# Mutational analysis of an antibody Fv against an AraC family regulator

The target was an AraC family transcriptional regulator from Burkholderiaceae.

Target sequence: MNAIAMTVSIDLPGGAVSAEFCPDTGRLRILERDVLRVELFPPHSWFTVASVAGNSRWGTRPRESDLYLVLESFIMQRFGMAALGKALTLAH

Starting Fv, numbered sequentially along each chain: VH: EVQLVQSGAEVKKPGSSVKVSCKASGGTSRSYVVSWVRQAPGQGLEWMGGIIPVFGMTNYAQKFQGRVTITADESTSTAYMELSSLRSEDTAVYYCARNDQSKGPFLDSWGQGTLVTVSS VL: NFMLTQPHSVSESPGKTVTISCTRSSGIIGPLYVYWYQQRPGSAPTTVIYRGTNRLSGVPDRFSGSIDSSSNSASLTISGLKTEDEADYYCQSDDSSTGDEVFGGGTKLTVL

A model of the two together, with the target as the first chain:
Amino acid sequence: MNAIAMTVSIDLPGGAVSAEFCPDTGRLRILERDVLRVELFPPHSWFTVASVAGNSRWGTRPRESDLYLVLESFIMQRFGMAALGKALTLAH
Amino acid sequence: EVQLVQSGAEVKKPGSSVKVSCKASGGTSRSYVVSWVRQAPGQGLEWMGGIIPVFGMTNYAQKFQGRVTITADESTSTAYMELSSLRSEDTAVYYCARNDQSKGPFLDSWGQGTLVTVSS
Amino acid sequence: NFMLTQPHSVSESPGKTVTISCTRSSGIIGPLYVYWYQQRPGSAPTTVIYRGTNRLSGVPDRFSGSIDSSSNSASLTISGLKTEDEADYYCQSDDSSTGDEVFGGGTKLTVL
Repeated sequence: MNAIAMTVSIDLPGGAVSAEFCPDTGRLRILERDVLRVELFPPHSWFTVASVAGNSRWGTRPRESDLYLVLESFIMQRFGMAALGKALTLAH
Repeated sequence: EVQLVQSGAEVKKPGSSVKVSCKASGGTSRSYVVSWVRQAPGQGLEWMGGIIPVFGMTNYAQKFQGRVTITADESTSTAYMELSSLRSEDTAVYYCARNDQSKGPFLDSWGQGTLVTVSS
Repeated sequence: NFMLTQPHSVSESPGKTVTISCTRSSGIIGPLYVYWYQQRPGSAPTTVIYRGTNRLSGVPDRFSGSIDSSSNSASLTISGLKTEDEADYYCQSDDSSTGDEVFGGGTKLTVL
């Protein structure tokens, strides 16, 4: 396996949450403290990225900024808006 | 193994709505997609739409856009499909199906089906 | 969306081999996006093949899937036919531009 997975991460009080995207397979993963929470394959992985990021690049490699938006959506859904607000403050 | 149990058969009048439930048990905590597929008597399978519950994200077939609403309640492991403005052509068995994405992008569990009959 | 075309029915004798085709009308059939389902009379469908060629756990190895890019089609092949294989078979693929799930029209397999 030689294609480099794209990984972005946001620190939360309970540990890091990361999004991983594999260009070769289109696989999207979300990990919480290294525990797999979400795993999606095409077309669902592409649909999720395109919908969250509001971008029309279906089937192409996402940008890191797109993956951060996906991760932020996950944090909001799982932990709520307050946790997301704190996470965004700490990231800057 | 995930088991999907759907709500019971319904008889509806034209113009009304139906909401079918699909409860999962015995499954993993991994992410999944729920799809709704119907089958009219003697006909093939027709996809209506689906939901990715972890993101609350829905996708509807164009034919049903505006008439179908798919939701999920992760606390009860239950997905719902509501079809409005019912017509006699909507008489069908409605299936929920679930894809555990850790096994790949395919429908790996199917509910038993819910017969919805639309008649005057 | 595209259409997936299957023969309406196929029949063959026990012990023989049958192939059910699934042809995509527009766009290229992607091998990672083809799935096959079996539906016995009065029952919900069950998954047989995923990602074109992979059998779901518990599916007999006499079931196999293949992709033919030159004809833009997928095939389900069942060798050593048994009477229990008598069912409707559906192919399914995903539309990568919309995320829609597209089913073929179904094929009734009769084992004579």

All structures and outcomes described here were computed predictions, unverified by measurement.

## 1. VH Q101->K

In terms of predicted binding, VH Q101->K was a step backward from the starting baseline. It added a positive charge to CDR-H3, but neither Fv could be placed reliably on the target, so contacts offered no explanation.

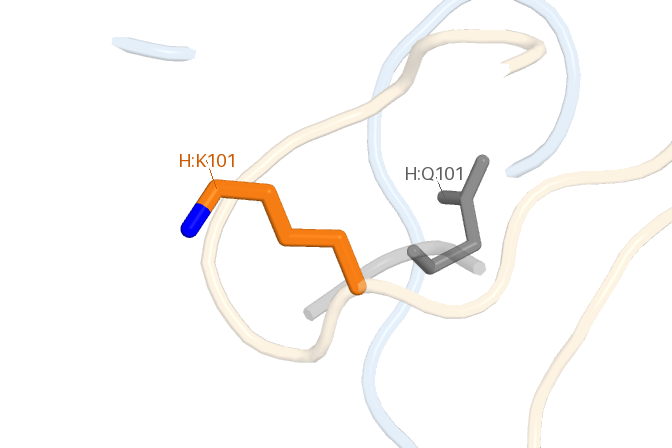
VH Q101->K, with the old binder overlaid on the new pose (old side chain gray, new orange; target residues, blue elsewhere, are too distant to appear). Here and below, any dashes link polar atoms that lie close in one sampled model; the discussion ignores those that don't recur across predictions.

## 2. VH S31->F + V33->S + G104->L

Here VH S31->F + V33->S + G104->L lowered predicted binding. The mutations redistributed hydrophobic bulk in CDR-H1 and replaced a flexible CDR-H3 glycine. With the docking uncertain before and after, the cause remained open.

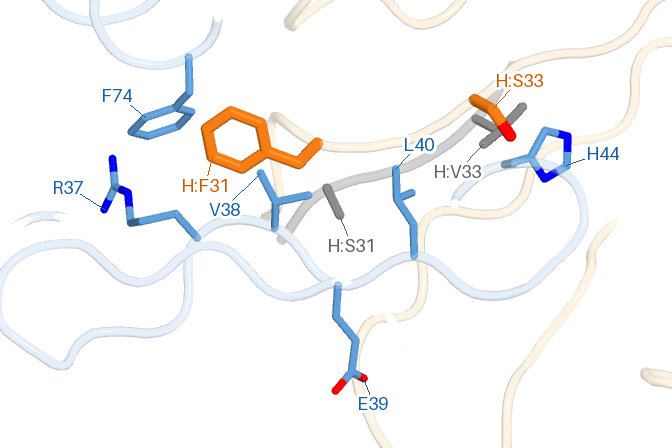
VH S31->F + V33->S beside target R37 to L40, H44 and F74.

## 3. VH P105->A

VH P105->A was binding-neutral in the model. Removing proline's backbone constraint from CDR-H3 left the complex ill defined, and the starting Fv remained the baseline.

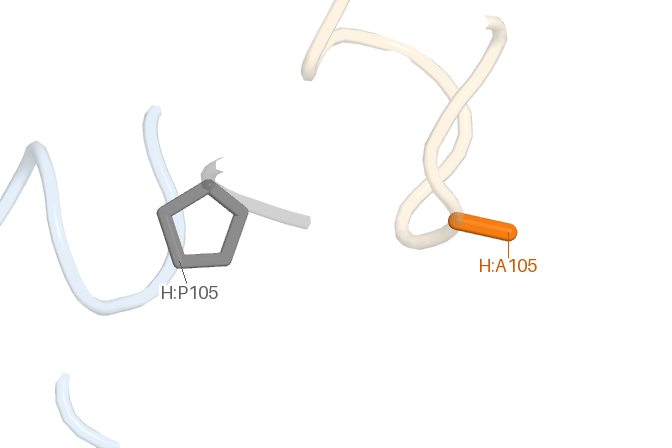
VH P105->A, with the old binder overlaid on the new pose and no target residue nearby.

## 4. VL G99->S

The result for VL G99->S was that predicted binding improved greatly. A well-defined complex emerged, in which this CDR-L3 serine hydrogen-bonded to the backbone of target P43 and lay against the helical residues P43 and F47. A small hydroxyl side chain plausibly offered a foothold that glycine could not. The variant became the baseline.

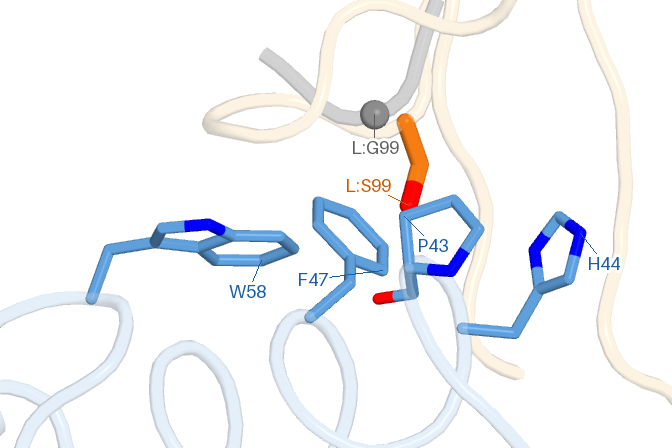
VL G99->S beside target P43, H44, F47 and W58.

## 5. VH Q101->M

The binder with VH Q101->M was predicted to underperform the baseline by a wide margin. Glutamine had rested against target L40 and hydrogen-bonded to the backbone of F41. Methionine, similar in length, lacks the amide, which may explain why the Fv no longer docked convincingly.

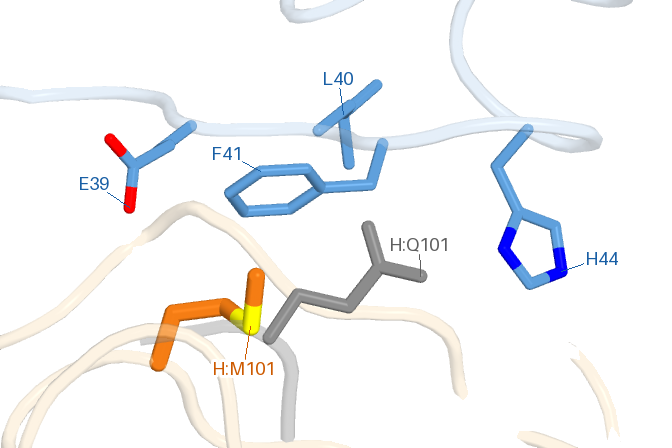
VH Q101->M beside target E39, L40, F41 and H44.

## 6. VH R30->D

For the VH R30->D variant, the modelled interface bound better. The CDR-H1 arginine had sat near target R78, whereas aspartate formed a salt bridge with target R37, apparently turning repulsion into attraction. VH M57 also shifted from target F47 to T48. The mutation was carried forward.

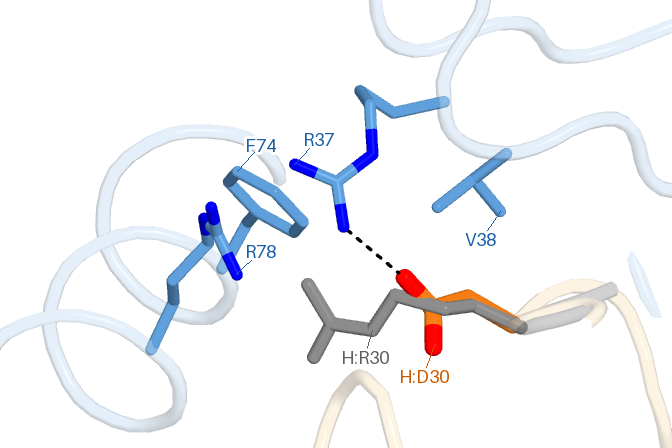
VH R30->D beside target R37, V38, F74 and R78.

## 7. VL D100->S

In terms of computed binding, VL D100->S was a step backward from the baseline. Neither residue at this CDR-L3 position touched the target consistently, so direct contacts did not explain the loss.

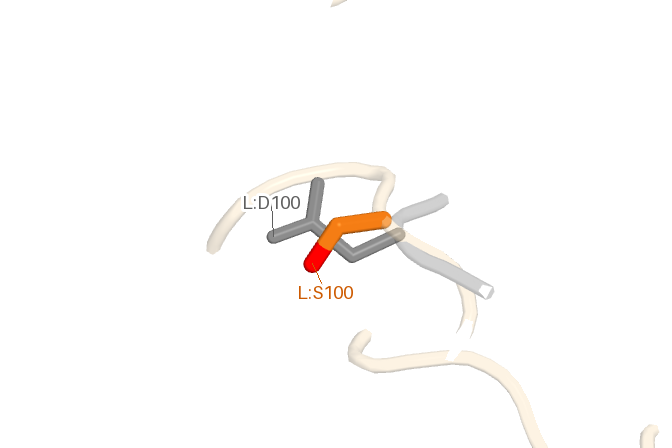
VL D100->S, with no target residue close enough to draw.

## 8. VH V33->W + I52->L + P53->I

Here VH V33->W + I52->L + P53->I sharply lowered predicted binding. In the baseline, VH V33 and I52 had both met target H44, with I52 also reaching L40, while VH P53 grazed target Q77. The variant had no reliable docking. Crowding by tryptophan or a reshaped CDR-H2 could have been responsible, but the effects were inseparable.

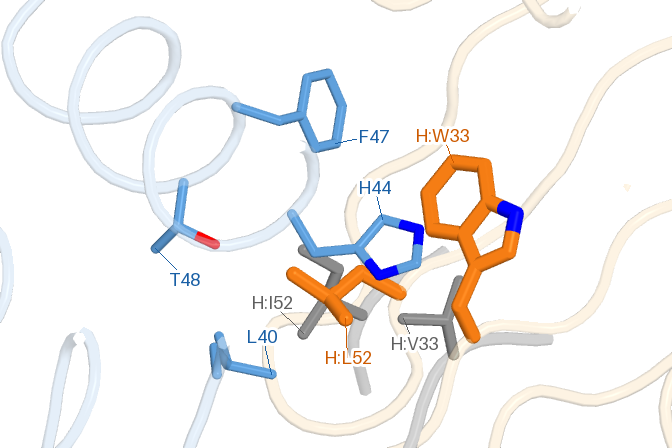
VH V33->W + I52->L beside target L40, H44, F47 and T48.

## 9. VH I52->Y + VH F106->W + VL T98->F

VH I52->Y + VH F106->W + VL T98->F was a large loss for predicted binding. VH I52 had fitted against target L40 and H44, VH F106 had lacked a stable contact, and VL T98 had only brushed target F47. All three side chains grew and the defined complex disappeared, suggesting too much combined bulk.

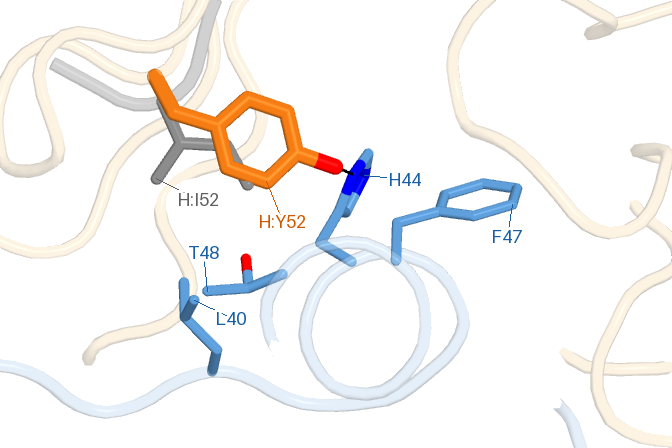
VH I52->Y beside target L40, H44, F47 and T48.

## 10. VH P53->H + VH F55->S + VL S99->F

The result for VH P53->H + VH F55->S + VL S99->F was that predicted binding deteriorated severely. VH F55 in CDR-H2 had nestled among target L28, I30, L40, T48, V70 and F74, a largely hydrophobic patch ill suited to serine. VL S99 had lain against target P43 and F47, while VH P53 was peripheral. Losing the ring or enlarging VL S99 could each explain why no clear docking survived, although neither was tested alone.

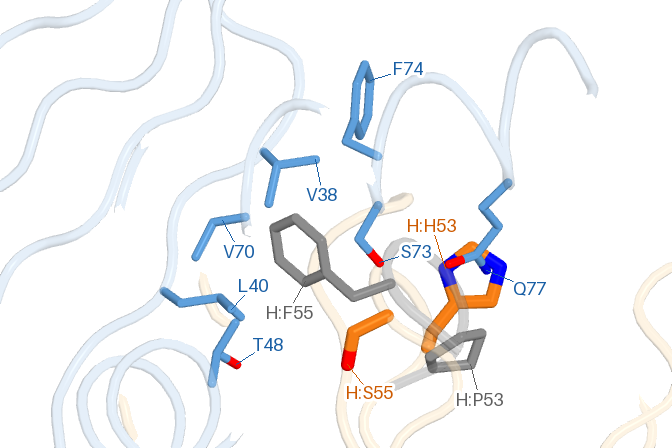
VH P53->H + F55->S beside target V38, L40, T48, V70, F74 and Q77.

## 11. VH M57->L + VH K103->E + VL P31->G

The binder with VH M57->L + VH K103->E + VL P31->G was predicted to outbind the baseline, and replaced it. VH K103 in CDR-H3 had made no lasting contact, but glutamate formed salt bridges with target R27 and R29 and lay against E39 and F41. Its backbone also hydrogen-bonded to target E39, despite the neighbouring like charges.

VH L57 preserved methionine's contacts with target T48 and S51, VL position 31 stayed unengaged, and VH F55 lost target L28 and I30. Charge pairing was a plausible, though unisolated, source of the gain.

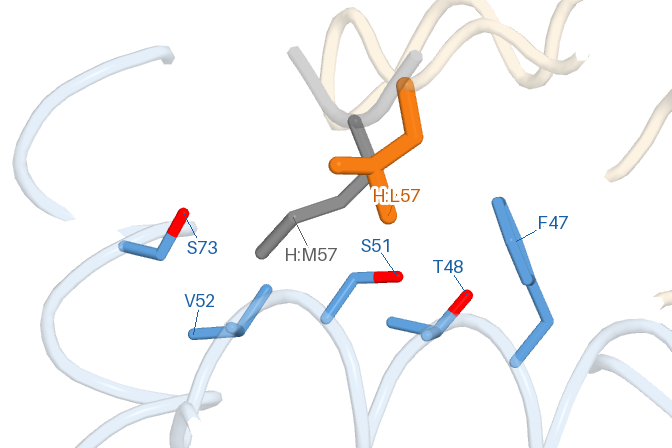
VH M57->L beside target F47, T48, S51, V52 and S73.

## 12. VH Q101->M

For the VH Q101->M variant, now made on the updated baseline, the modelled interface bound worse. Methionine merely skimmed target E39 and F41, giving up glutamine's packing with L40 and its bond to the F41 backbone. VH E103 also lost its salt bridges and backbone hydrogen bond, suggesting that glutamine helped position CDR-H3.

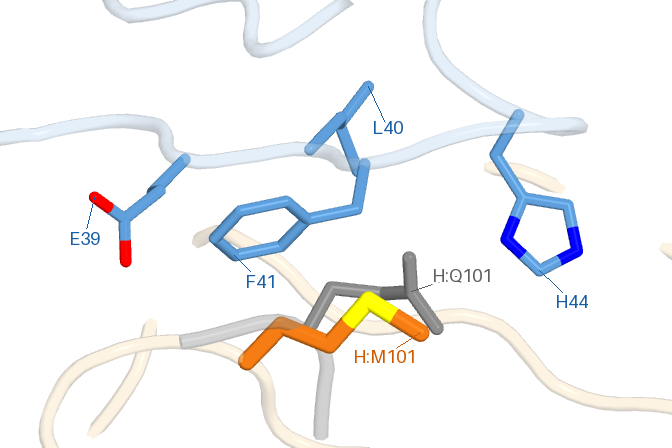
VH Q101->M among target E39, L40, F41 and H44.

## 13. VH V33->N

In terms of predicted binding, VH V33->N was a long step backward from the baseline. Asparagine still met target H44, but VH E103 lost target R27 and F41, and VL S99 lost target P43. A polar amide was probably a poor substitute for branched, nonpolar valine in seating the surrounding interface.

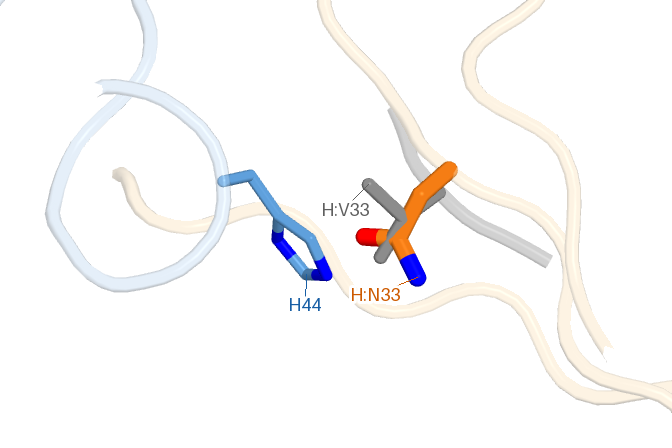
VH V33->N beside target H44.

## 14. VH V33->L + VH S102->Y + VL S96->I

Here VH V33->L + VH S102->Y + VL S96->I greatly lowered computed binding. Leucine kept the contact with target H44. Both serines had been marginal, whereas VH Y102 reached target L36 and the VL I96 backbone hydrogen-bonded to target W58. However, VH I52, F55 and N59 parted from target H44, L40 and F47, respectively. The larger residues together seemed to gain peripheral contacts at the expense of central packing.

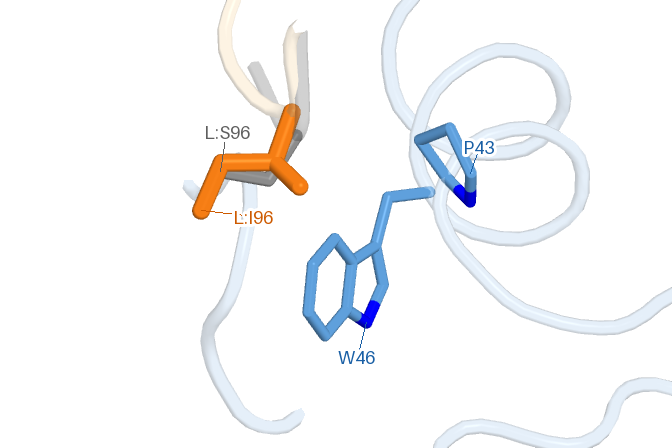
VL S96->I beside target P43 and W46.

## 15. VH D108->H + VL G30->I + VL L32->Q

VH D108->H + VL G30->I + VL L32->Q was a gain for predicted binding and became the baseline. None of these CDR-H3 and CDR-L1 positions engaged the target steadily, before or after. The VL S96 backbone gained a hydrogen bond to target W58, while VH E103 lost its salt bridges and its bond to target E39. The benefit was presumably indirect, and these contacts did not clearly account for it.

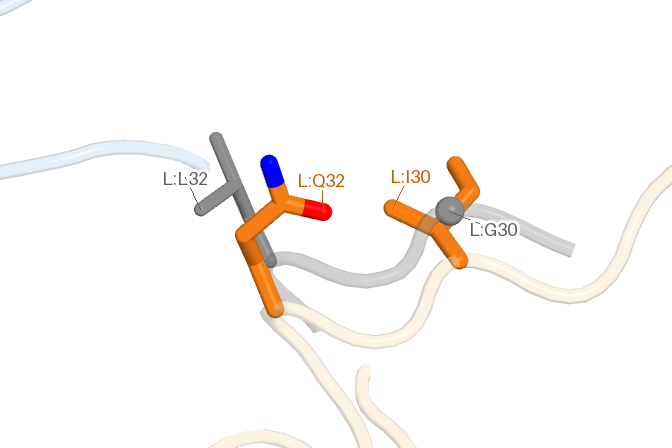
VL G30->I + L32->Q, with no target residue within drawing range.

## 16. VL S97->E

The result for VL S97->E was that predicted binding held steady. Both residues only brushed target W58, so the new CDR-L3 charge had no evident partner. VH Q101 gained contact with target H44, and VH E103 regained its backbone bond to target E39 while approaching that residue's like charge. The mutation was not retained.

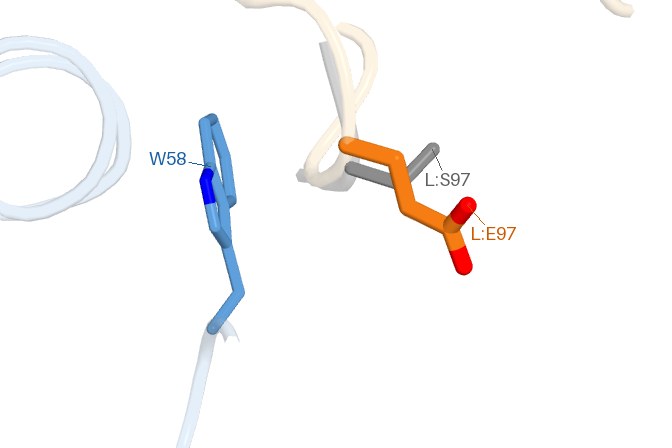
VL S97->E beside target W58.

## 17. VH N99->L

The binder with VH N99->L matched the baseline in predicted binding. The CDR-H3 asparagine had no persistent contact, and leucine only grazed target H44, apparently too lightly to matter. The baseline stood.

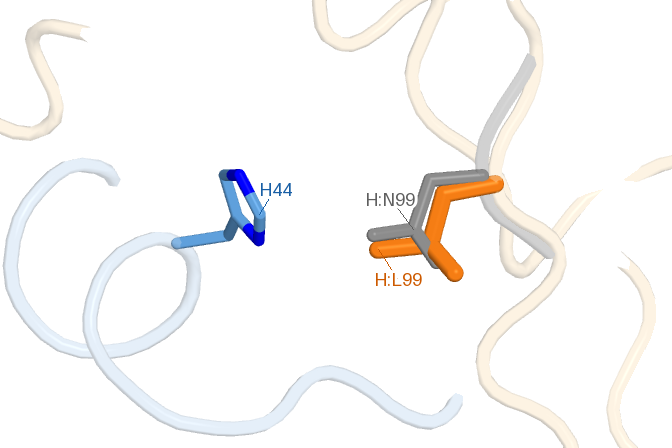
VH N99->L beside target H44.

## The final design and the target's preferences

The best design was variant 15, predicted to bind far better than the starting Fv. It carried VH R30->D + M57->L + K103->E + D108->H and VL G30->I + P31->G + L32->Q + G99->S.

Final sequence: VH: EVQLVQSGAEVKKPGSSVKVSCKASGGTSDSYVVSWVRQAPGQGLEWMGGIIPVFGLTNYAQKFQGRVTITADESTSTAYMELSSLRSEDTAVYYCARNDQSEGPFLHSWGQGTLVTVSS VL: NFMLTQPHSVSESPGKTVTISCTRSSGIIIGQYVYWYQQRPGSAPTTVIYRGTNRLSGVPDRFSGSIDSSSNSASLTISGLKTEDEADYYCQSDDSSTSDEVFGGGTKLTVL

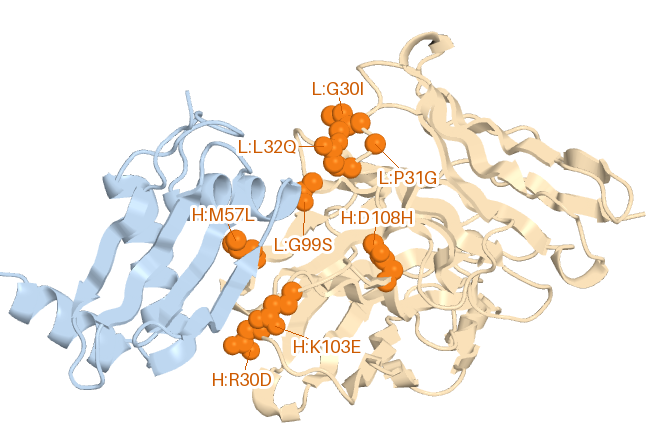
The final complex, with the target pale blue, the binder pale orange and side chains that differ from the start as orange spheres.

The predictions favored a hydrophobic centre. Aromatic VH F55 lay among target I30, L40, T48, V70 and F74, flanked by VH V54 on target V38 and F74 and VH L57 on target T48 and S51. The branched aliphatic residues VH V33 and I52 met target H44, while VH N59 contacted target F47.

Around this centre, they favored specific polar residues: an acid at VH 30 facing target R37, glutamine at VH 101 bonding to the target F41 backbone, and a small serine at VL 99 against target F47. VH S31 and F106 and VL Y33, D94 and S96 extended the interface over target E39, F41 to P43, and W58. The VH E103 salt bridges appeared dispensable.

The predictions disfavored methionine at VH 101, asparagine at VH 33 and serine in place of VL D100. Combinations that enlarged VH 33, VH 52 or VL 99, or removed the VH F55 ring, also fared much worse, arguing for preserving the central fit before seeking contacts at its edges.